# Fitting an antibody Fv to the IS66 accessory protein TnpB

A surface that mixes hydrophobic side chains with acids, amides and hydroxyls poses a double problem: a binder has to cover the greasy parts while giving each polar group it buries a substitute for water. The site considered here, on the IS66 family insertion sequence element accessory protein TnpB from Gammaproteobacteria, is such a surface.

Target sequence: MKMFLDVPQVYLHKQPVDFRKSINGLSLLVEQEMQLSPFSGALFVFCNQQRTRLKVLYWDSTGFCLWYKRLEKDKFRWPRQMPGKILSISEQQWHWLLQGVDIQKITAHQPLHYQSVG

Starting Fv: VH: QVQLVQSGGGVVQPRRSLRLSCAASGFTFSDYDMHWVRQAPGKGLEWVAVITMLLGRTYYADSVKGRFTVSRDNSKNTLYLQMNSLRAEDTSVYYCARAEYVRVSGYAYTLLFDTWGQGTLVTVSS VL: QPVLTQPPSASGSPGQRVTISCSGSSSNVSSGGVNWYQQLPGTAPKLLIYSYTNRPSGVPDRFSGSKSGTSASLAISGLQSEDEAVYYCAATDSSFNFSVVFGGGTKLTVL

Predicted structure:
């Protein structure tokens, strides 16, 4: 069963985060470092230094929710090499990331939908 | 009853300054992001600035960045826009607005301006 | 840079149905969709429709919205003289979700 059906906008915080941070600490980090509203309903995704754990913070109209995943044998392929402090990703990239796929490599090889040039 | 009442507009010469006020009532002012939106005569709406409820951070449209400063005084339930180095193209009706994020189908949210002030005309003319 | 595109004007006779379009790219429109504001002459804008199709309390049901891909439409049935206004589509900026991007506005004239 997939989590987060009909996924909203997904933002990754590229730098590792200390997972001792609670909902309050992560919501302040969203506004301060990501410069996005933590109340927007988007998924805000964080990874620990070891890339073995992932937290998702989101607002669900009545409160903040924190979804937590730990890989038992592998590490998340966290896209640290892409530019900027945050990365906006598609729903498909989100599902790939959760499966441990390196979305940086898949993004580079994805068929592009070209708009006309100029 | 949720209400935003504006004041502080007028006619001003280029390169001068003006401060707009927006007094809030009927809701917990400190719980909301507050925005400024402007409208040049005969033109459309343009987002200008926001001050956030959580950290009080301020963000600006490129057209006003470095010249305008948004601020709030939660003890007076009042939002301010300090406009410096005014230009002719700043001539507009300025609206304050209360922001709300509203859940729509699934986990999708949209940003709405659910309450607007009555508008304040600022005219910059030489 | 324009994000949402509307026709500059529209017109209709009383009792008719009028539609106003709003075009945007998927990169400019967040998953929360397109909202519509009505601005009567000399007044502040008022929320009319949110997230393509939702009508706030107090808005007559002759106002309706729809979605086609990344485009939105506002429909006004049973057109009345009091509907003469400027209609703006709007969306949350997908790259900066503290701000709202407005379309250019459509001036509706009731004949």
């Amino acid at each position: 069963m997939k989590m987060f059906l009909d996924v909203p906008q997904v933002y990754l915080h590229k730098q590792p985060v200390d997972f001792r941070k609670s909902i309050n600490g992560l919501s302040l980090l969203v506004e301060q470092e990501m410069q996005l509203s933590p109340f927007s309903g988007a998924l805000f995704v964080f990874c620990n230094q070891q890339r073995t754990r992932l937290k998702v913070l989101y607002w669900d109209s009545t409160g903040f929710c924190l979804w937590y995943k730990r890989l038992e044998k592998d590490k998340f392929r966290w896209p640290r090499q892409m530019p900027g402090k945050i990365l906006s990703i598609s729903e498909q990239q989100w599902h790939w990331l959760l499966q441990g796929v390196d979305i940086q490599k898949i993004t580079a090889h994805q068929p592009l939908h070209y708009q006309s040039v100029g | 009853q949720v209400q935003l009442v504006q004041s502080g507009g007028g006619v001003v010469q280029p390169r001068r300054s003006l401060r707009l006020s927006c007094a809030a009532s009927g809701f917990t002012f400190s719980d909301y992001d507050m925005h400024w939106v402007r409208q040049a005569p005969g033109k459309g709406l343009e987002w200008v600035a926001v001050i956030t409820m959580l950290l009080g951070r301020t963000y600006y449209a490129d057209s006003v960045k470095g010249r305008f400063t948004v601020s709030r005084d939660n003890s007076k339930n009042t939002l301010y826009l300090q406009m410096n180095s005014l230009r002719a193209e700043d001539t507009s009706v300025y609206y304050c607005a209360r922001a709300e994020y509203v859940r729509v189908s699934g986990y999708a949210y949209t940003l709405l301006f659910d309450t607007w002030g009555q508008g304040t005309l600022v005219t910059v003319s030489s | 840079q324009p994000v949402l595109t509307q026709p500059p004007s529209a017109s209709g006779s009383p009792g008719q149905r009028v539609t106003i379009s709003c075009s945007g790219s998927s990169s400019n429109v967040s998953s929360g969709g397109v909202n519509w504001y009505q601005q009567l002459p000399g007044t502040a804008p008022k929320l009319l429709i949110y997230s393509y199709t939702n009508r706030p309390s107090g808005v007559p049901d002759r106002f309706s919205g729809s979605k086609s891909g990344t485009s939105a439409s506002l429909a006004i049935s049973g057109l009345q003289s009091e509907d003469e206004a400027v209609y703006y589509c709007a969306a949350t900026d997908s790259s900066f979700n503290f701000s709202v991007v407005f379309g250019g506005g459509t001036k509706l004239t009731v004949l």

Binder residues are marked HC (heavy chain) or LC (light chain), and unmarked residues belong to the target. Numbering runs sequentially along each chain and follows no antibody scheme. All structures and binding outcomes here are computed, not measured. Each trial modifies the best design so far, called the parent.

## Around the heavy-chain loops

Trial 1 changes HC aspartate 33 to tryptophan in CDR-H1. The starting Fv has no reliable placement on the target, so none of its residues has assignable contacts. Predicted binding is impaired. Replacing a small acid with a bulky ring leaves the placement unresolved.

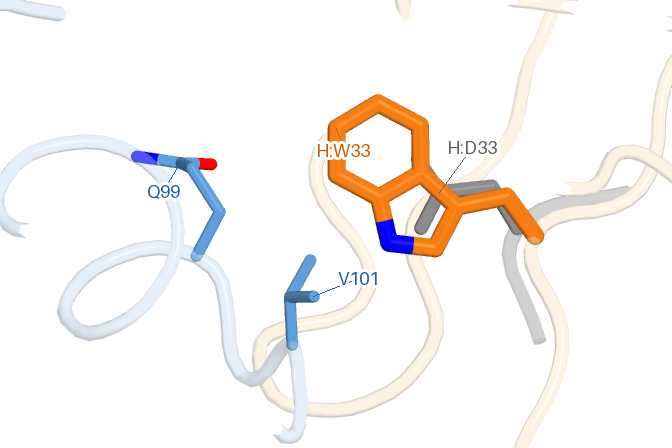
HC aspartate 33 to tryptophan near target Gln99 and Val101, with the old side chain gray, the new one orange and target residues blue. Dashes in these pictures mark polar contacts in a single prediction; the description keeps to bonds found in a majority of the models.

Trial 2 changes HC threonine 52 to asparagine in CDR-H2. After this change, the computed affinity is lower. The variant also lacks a dependable pose, so contacts offer no explanation.

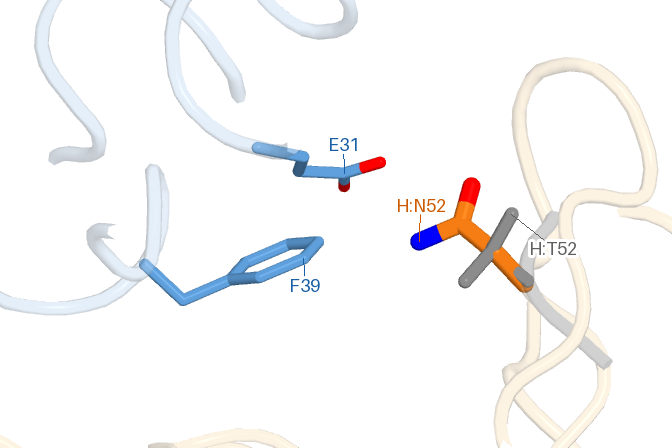
HC threonine 52 to asparagine, with target Glu31 and Phe39.

Trial 3 changes HC threonine 52 to leucine. Compared with the parent, this binder shows a predicted loss of affinity, again without a settled pose. Both replacements remove a hydroxyl and a β-branch, so either feature may matter.

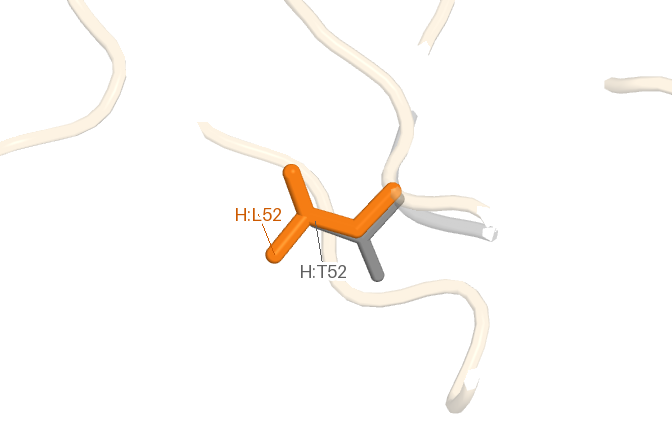
HC threonine 52 to leucine, with no target residue near enough to draw.

Trial 4 changes HC tyrosine 101 to isoleucine in CDR-H3. Modelled binding comes out weaker than for the parent. The position stays hydrophobic but loses its phenol, and its partners remain uncertain.

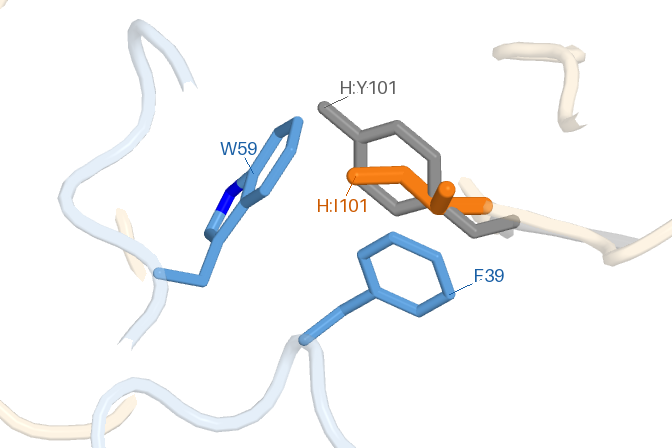
HC tyrosine 101 to isoleucine, with target Phe39 and Trp59.

Trial 5 changes HC aspartate 33 to asparagine and, in CDR-L3, LC phenylalanine 98 to tryptophan. The predicted interaction loses strength against the parent. No trustworthy pose emerges, and the removed charge cannot be separated from the enlarged ring.

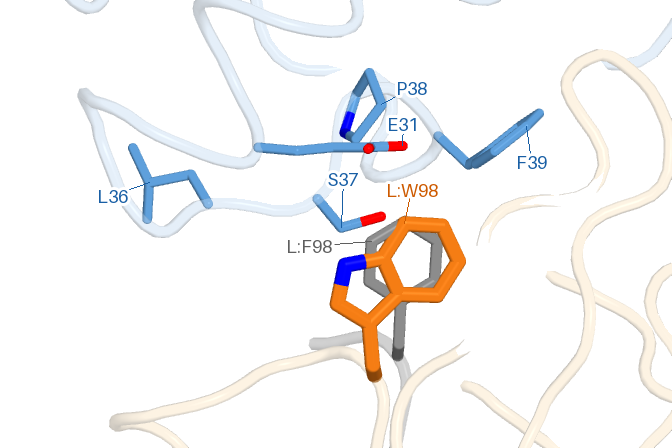
LC phenylalanine 98 to tryptophan, with target Glu31 and Leu36 through Phe39.

Trial 6 changes HC tyrosine 101 to valine. Binding is predicted to be impaired, and the placement stays unclear. Together with the isoleucine result, this suggests that a branched aliphatic group cannot supply tyrosine's reach, ring or hydroxyl. The starting Fv remains the parent.

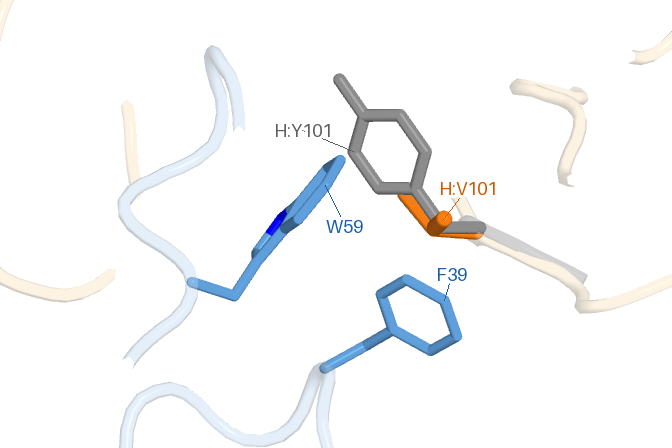
HC tyrosine 101 to valine, with target Phe39 and Trp59.

## The light-chain loops and CDR-H2

Trial 7 changes HC arginine 57 to alanine in CDR-H2 and LC glycine 32 to tyrosine in CDR-L1. After these changes, the predicted affinity is higher, and both are carried forward. The Fv now takes a defined pose, in which LC Tyr32 lies against Gln9 and hydrogen-bonds to Tyr11 while HC Ala57 only grazes Glu31. The new ring may give a foothold on the target's strand, or removing the long arginine may relieve crowding; neither change is tested alone.

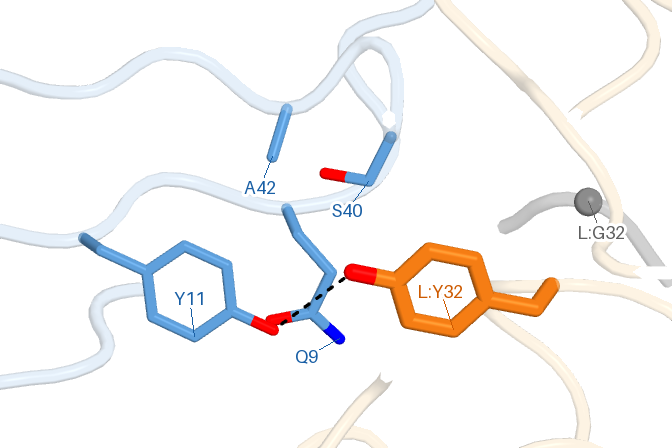
LC glycine 32 to tyrosine, with target Gln9, Tyr11, Ser40 and Ala42.

Trial 8 changes LC serine 31 to tyrosine, replacing a residue that hydrogen-bonds to Gln9. Relative to the parent, the binder shows a loss of computed affinity. Its pose is no longer reliable, perhaps because a hydroxyl at the end of a large ring cannot reproduce serine's close approach.

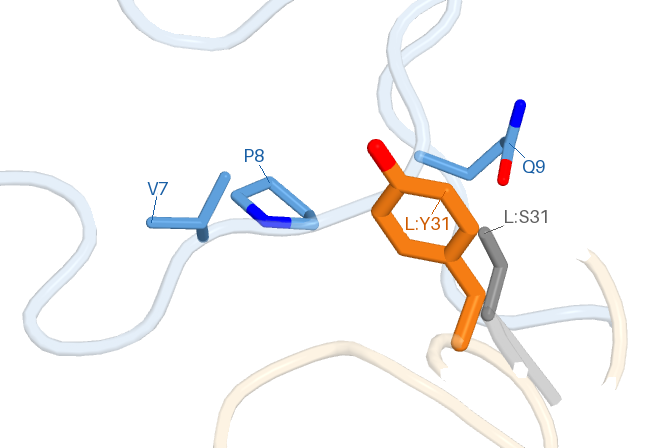
LC serine 31 to tyrosine, with target Val7, Pro8 and Gln9.

Trial 9 changes HC leucine 55 to alanine. The leucine rests on the helical residues Leu28, Glu31 and Gln32, and its backbone hydrogen-bonds to Glu31. With alanine, predicted binding comes out far weaker than for the parent. The defined pose is lost, probably because a methyl group covers too little of the helix.

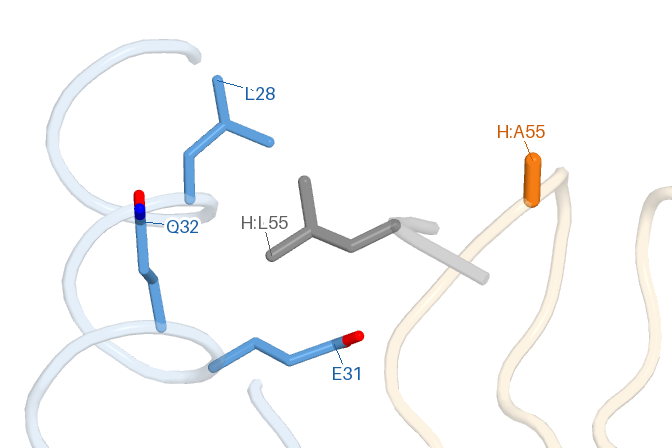
HC leucine 55 to alanine, with target Leu28, Glu31 and Gln32.

Trial 10 changes LC serine 31 to glycine and LC asparagine 97 to serine. LC Ser31 bonds to Gln9, while LC Asn97 touches Leu36 and hydrogen-bonds to Ser40 and the Ser37 backbone. The modelled interaction loses a great deal of strength against the parent. The placement becomes uncertain. Shortening both side chains plausibly breaks their polar contacts, though each one's share is unknown.

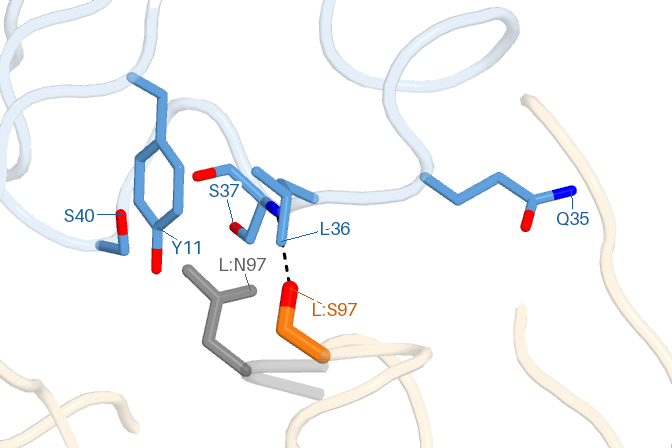
LC asparagine 97 to serine, with target Tyr11, Gln35, Leu36, Ser37 and Ser40.

## The target's N-terminal patch and helix

Trial 11 changes HC tyrosine 107 to proline in CDR-H3, where the ring sits against Phe4 and Tyr58. Computed binding is impaired. No dependable pose remains. Proline removes both the aromatic surface and a backbone NH, and it constrains the loop, any of which could be responsible.

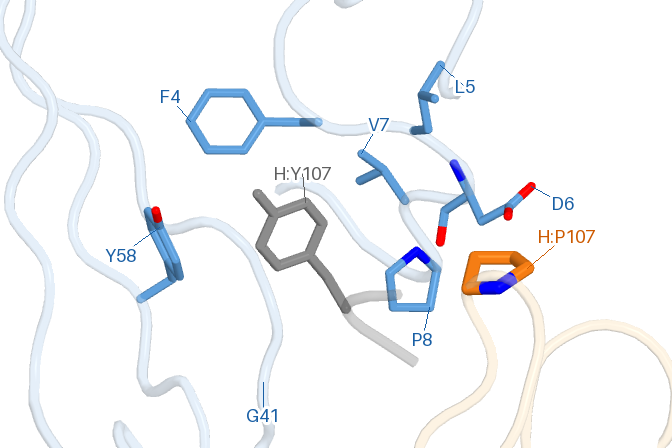
HC tyrosine 107 to proline, with target Phe4 through Pro8, Gly41 and Tyr58.

Trial 12, still working from the trial 7 design, changes HC alanine 57 to threonine. The alanine makes only glancing contact with Glu31. After the change, the predicted affinity is far higher, and this variant becomes the parent. HC Thr57 both touches and hydrogen-bonds to Glu31 and Gln32, although HC Leu54 loses contact with Leu28. Threonine seems to suit this polar stretch of helix by filling a small gap and bringing a hydroxyl to it.

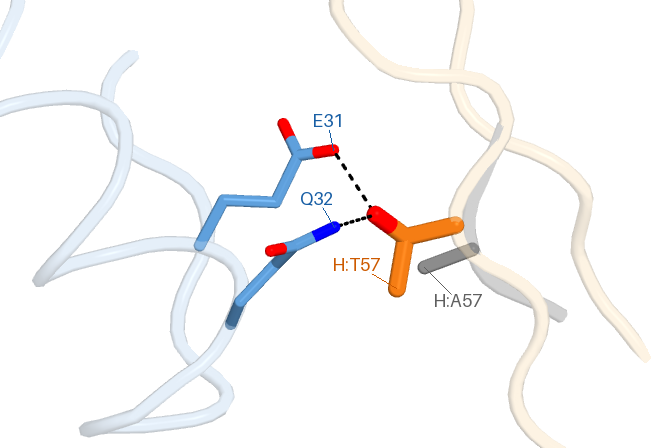
HC alanine 57 to threonine, with target Glu31 and Gln32.

Trial 13 changes HC tyrosine 107 to phenylalanine. In this parent the tyrosine contacts Phe4, Val7 and Tyr58. By comparison, the variant shows essentially no change in predicted affinity, and the parent is kept. Phenylalanine retains those contacts and adds Leu43, suggesting that the ring matters more than the hydroxyl on this hydrophobic patch.

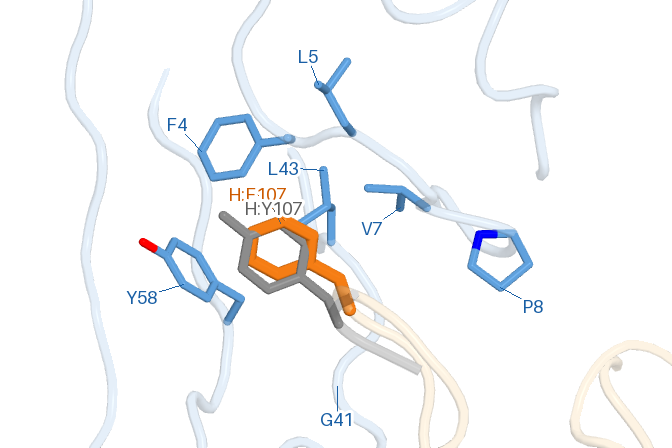
HC tyrosine 107 to phenylalanine, with target residues including Phe4, Val7, Leu43 and Tyr58.

Trial 14 changes HC leucine 55 to tyrosine, at the position lying over Leu28, Glu31 and Gln32. Modelled binding comes out far stronger than for the parent, and the change is carried forward. HC Tyr55 covers Ser27, Leu28 and Glu31 and hydrogen-bonds to Ser27 and the Asn24 backbone. The order of alanine, leucine and tyrosine suggests that this position rewards broad coverage of the helix, with a polar tip as a further anchor.

Contacts shift elsewhere too and may contribute. HC Leu54 reaches Phe64, and HC Tyr107 gains a hydrogen bond to the Phe4 backbone and a backbone-to-backbone bond with Asp6. HC Tyr109 leaves Gly41, and LC Tyr32 loses its bond to Tyr11.

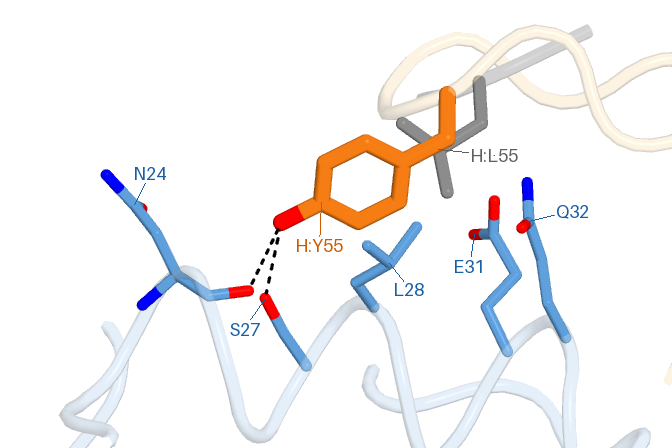
HC leucine 55 to tyrosine, with target Asn24, Ser27, Leu28, Glu31 and Gln32.

Trial 15 changes HC tyrosine 32 to histidine and HC tyrosine 107 to phenylalanine. HC Tyr32, in CDR-H1, has no persistent target contact, whereas HC Tyr107 touches Phe4, Leu5, Val7, Leu43 and Tyr58 and bonds to the backbone at Phe4 and Asp6. The predicted interaction keeps about the strength of the parent, and neither change is adopted. HC His32 likewise finds no steady partner. HC Phe107 gives up both hydrogen bonds and the Leu5 contact, LC Asn97 loses its bond to Ser40, and HC Tyr109 regains Gly41. The surviving hydrophobic contacts appear to be enough.

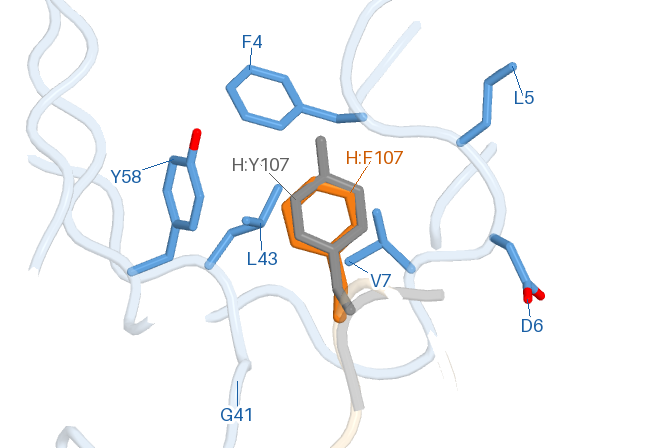
HC tyrosine 107 to phenylalanine, with target Phe4 through Val7, Gly41, Leu43 and Tyr58.

Trial 16 changes HC alanine 108, which rests against Pro8, to glutamine. Predicted binding is impaired, so the parent stays. Glutamine still touches Pro8 and HC Tyr109 picks up Gly41, but HC Tyr101 loses Ser40, and HC Tyr107 loses Leu5 and its backbone bond with Asp6. The longer side chain may displace CDR-H3 without finding a polar partner. Similar losses at HC 107 are tolerated in trial 15, however, so the contacts explain this only partly.

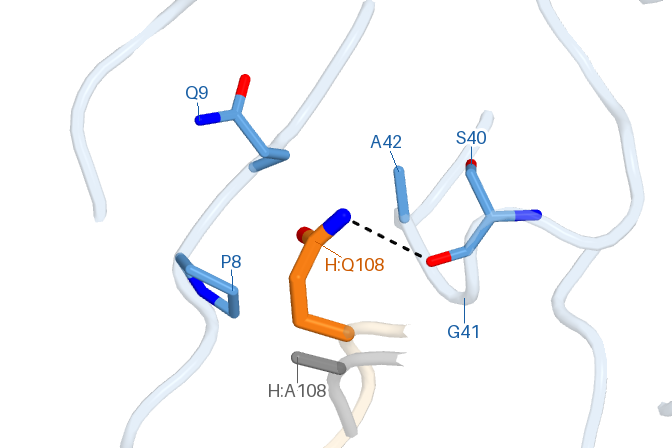
HC alanine 108 to glutamine, with target Pro8, Gln9, Ser40, Gly41 and Ala42.

## The whole interface

The best design overall comes from trial 14 and is predicted to bind far better than the starting Fv. It differs from the start at HC Tyr55, HC Thr57 and LC Tyr32.

Final Fv: VH: QVQLVQSGGGVVQPRRSLRLSCAASGFTFSDYDMHWVRQAPGKGLEWVAVITMLYGTTYYADSVKGRFTVSRDNSKNTLYLQMNSLRAEDTSVYYCARAEYVRVSGYAYTLLFDTWGQGTLVTVSS VL: QPVLTQPPSASGSPGQRVTISCSGSSSNVSSYGVNWYQQLPGTAPKLLIYSYTNRPSGVPDRFSGSKSGTSASLAISGLQSEDEAVYYCAATDSSFNFSVVFGGGTKLTVL

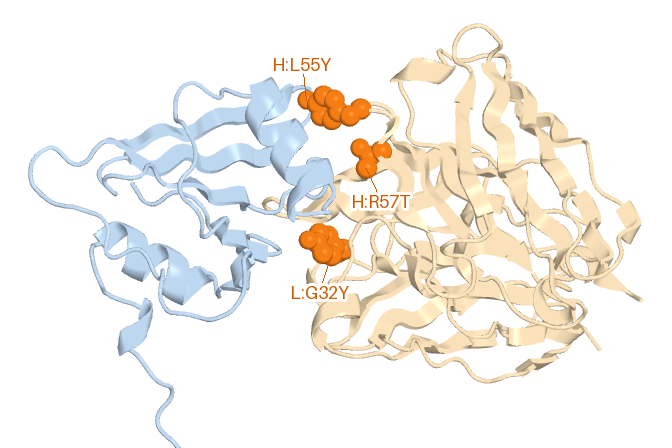
The final complex, with the target pale blue, the binder pale orange and side chains that differ from the start as orange spheres.

Along the helix from Asn24 to Gln32, the predictions favor side chains that pack and hydrogen-bond at once: a large tyrosine at HC 55 and a compact threonine at HC 57, alongside the original HC Thr52, which bonds to Glu31 in the final model.

In CDR-H3 they favor an aromatic ring at HC 107, either tyrosine or phenylalanine, against Phe4, Val7, Leu43 and Tyr58, with a small residue beside it at HC 108. Tyrosine is preferred at HC 101, where it bonds to Ser37 and covers Phe39 and Ser40. The modelled salt bridge from HC Arg103 to Asp60 and the contacts of HC Tyr109 with Ser40, Trp59, Asp60 and Ser61 extend the interface, though no trial changes those binder residues.

On the light chain, the favored design has LC Tyr32 against Pro8, Gln9 and Ser40, keeps the small LC Ser31, and places the amide of LC Asn97 by Ser37 and Ser40. The evidence for LC 32 and LC 97 comes only from paired changes.

The predictions disfavor trimming HC 55 to alanine, proline at HC 107, and bulkier side chains at HC 108 or LC 31. In the starting Fv they also disfavor tryptophan at HC 33, asparagine or leucine at HC 52, and branched aliphatic residues at HC 101.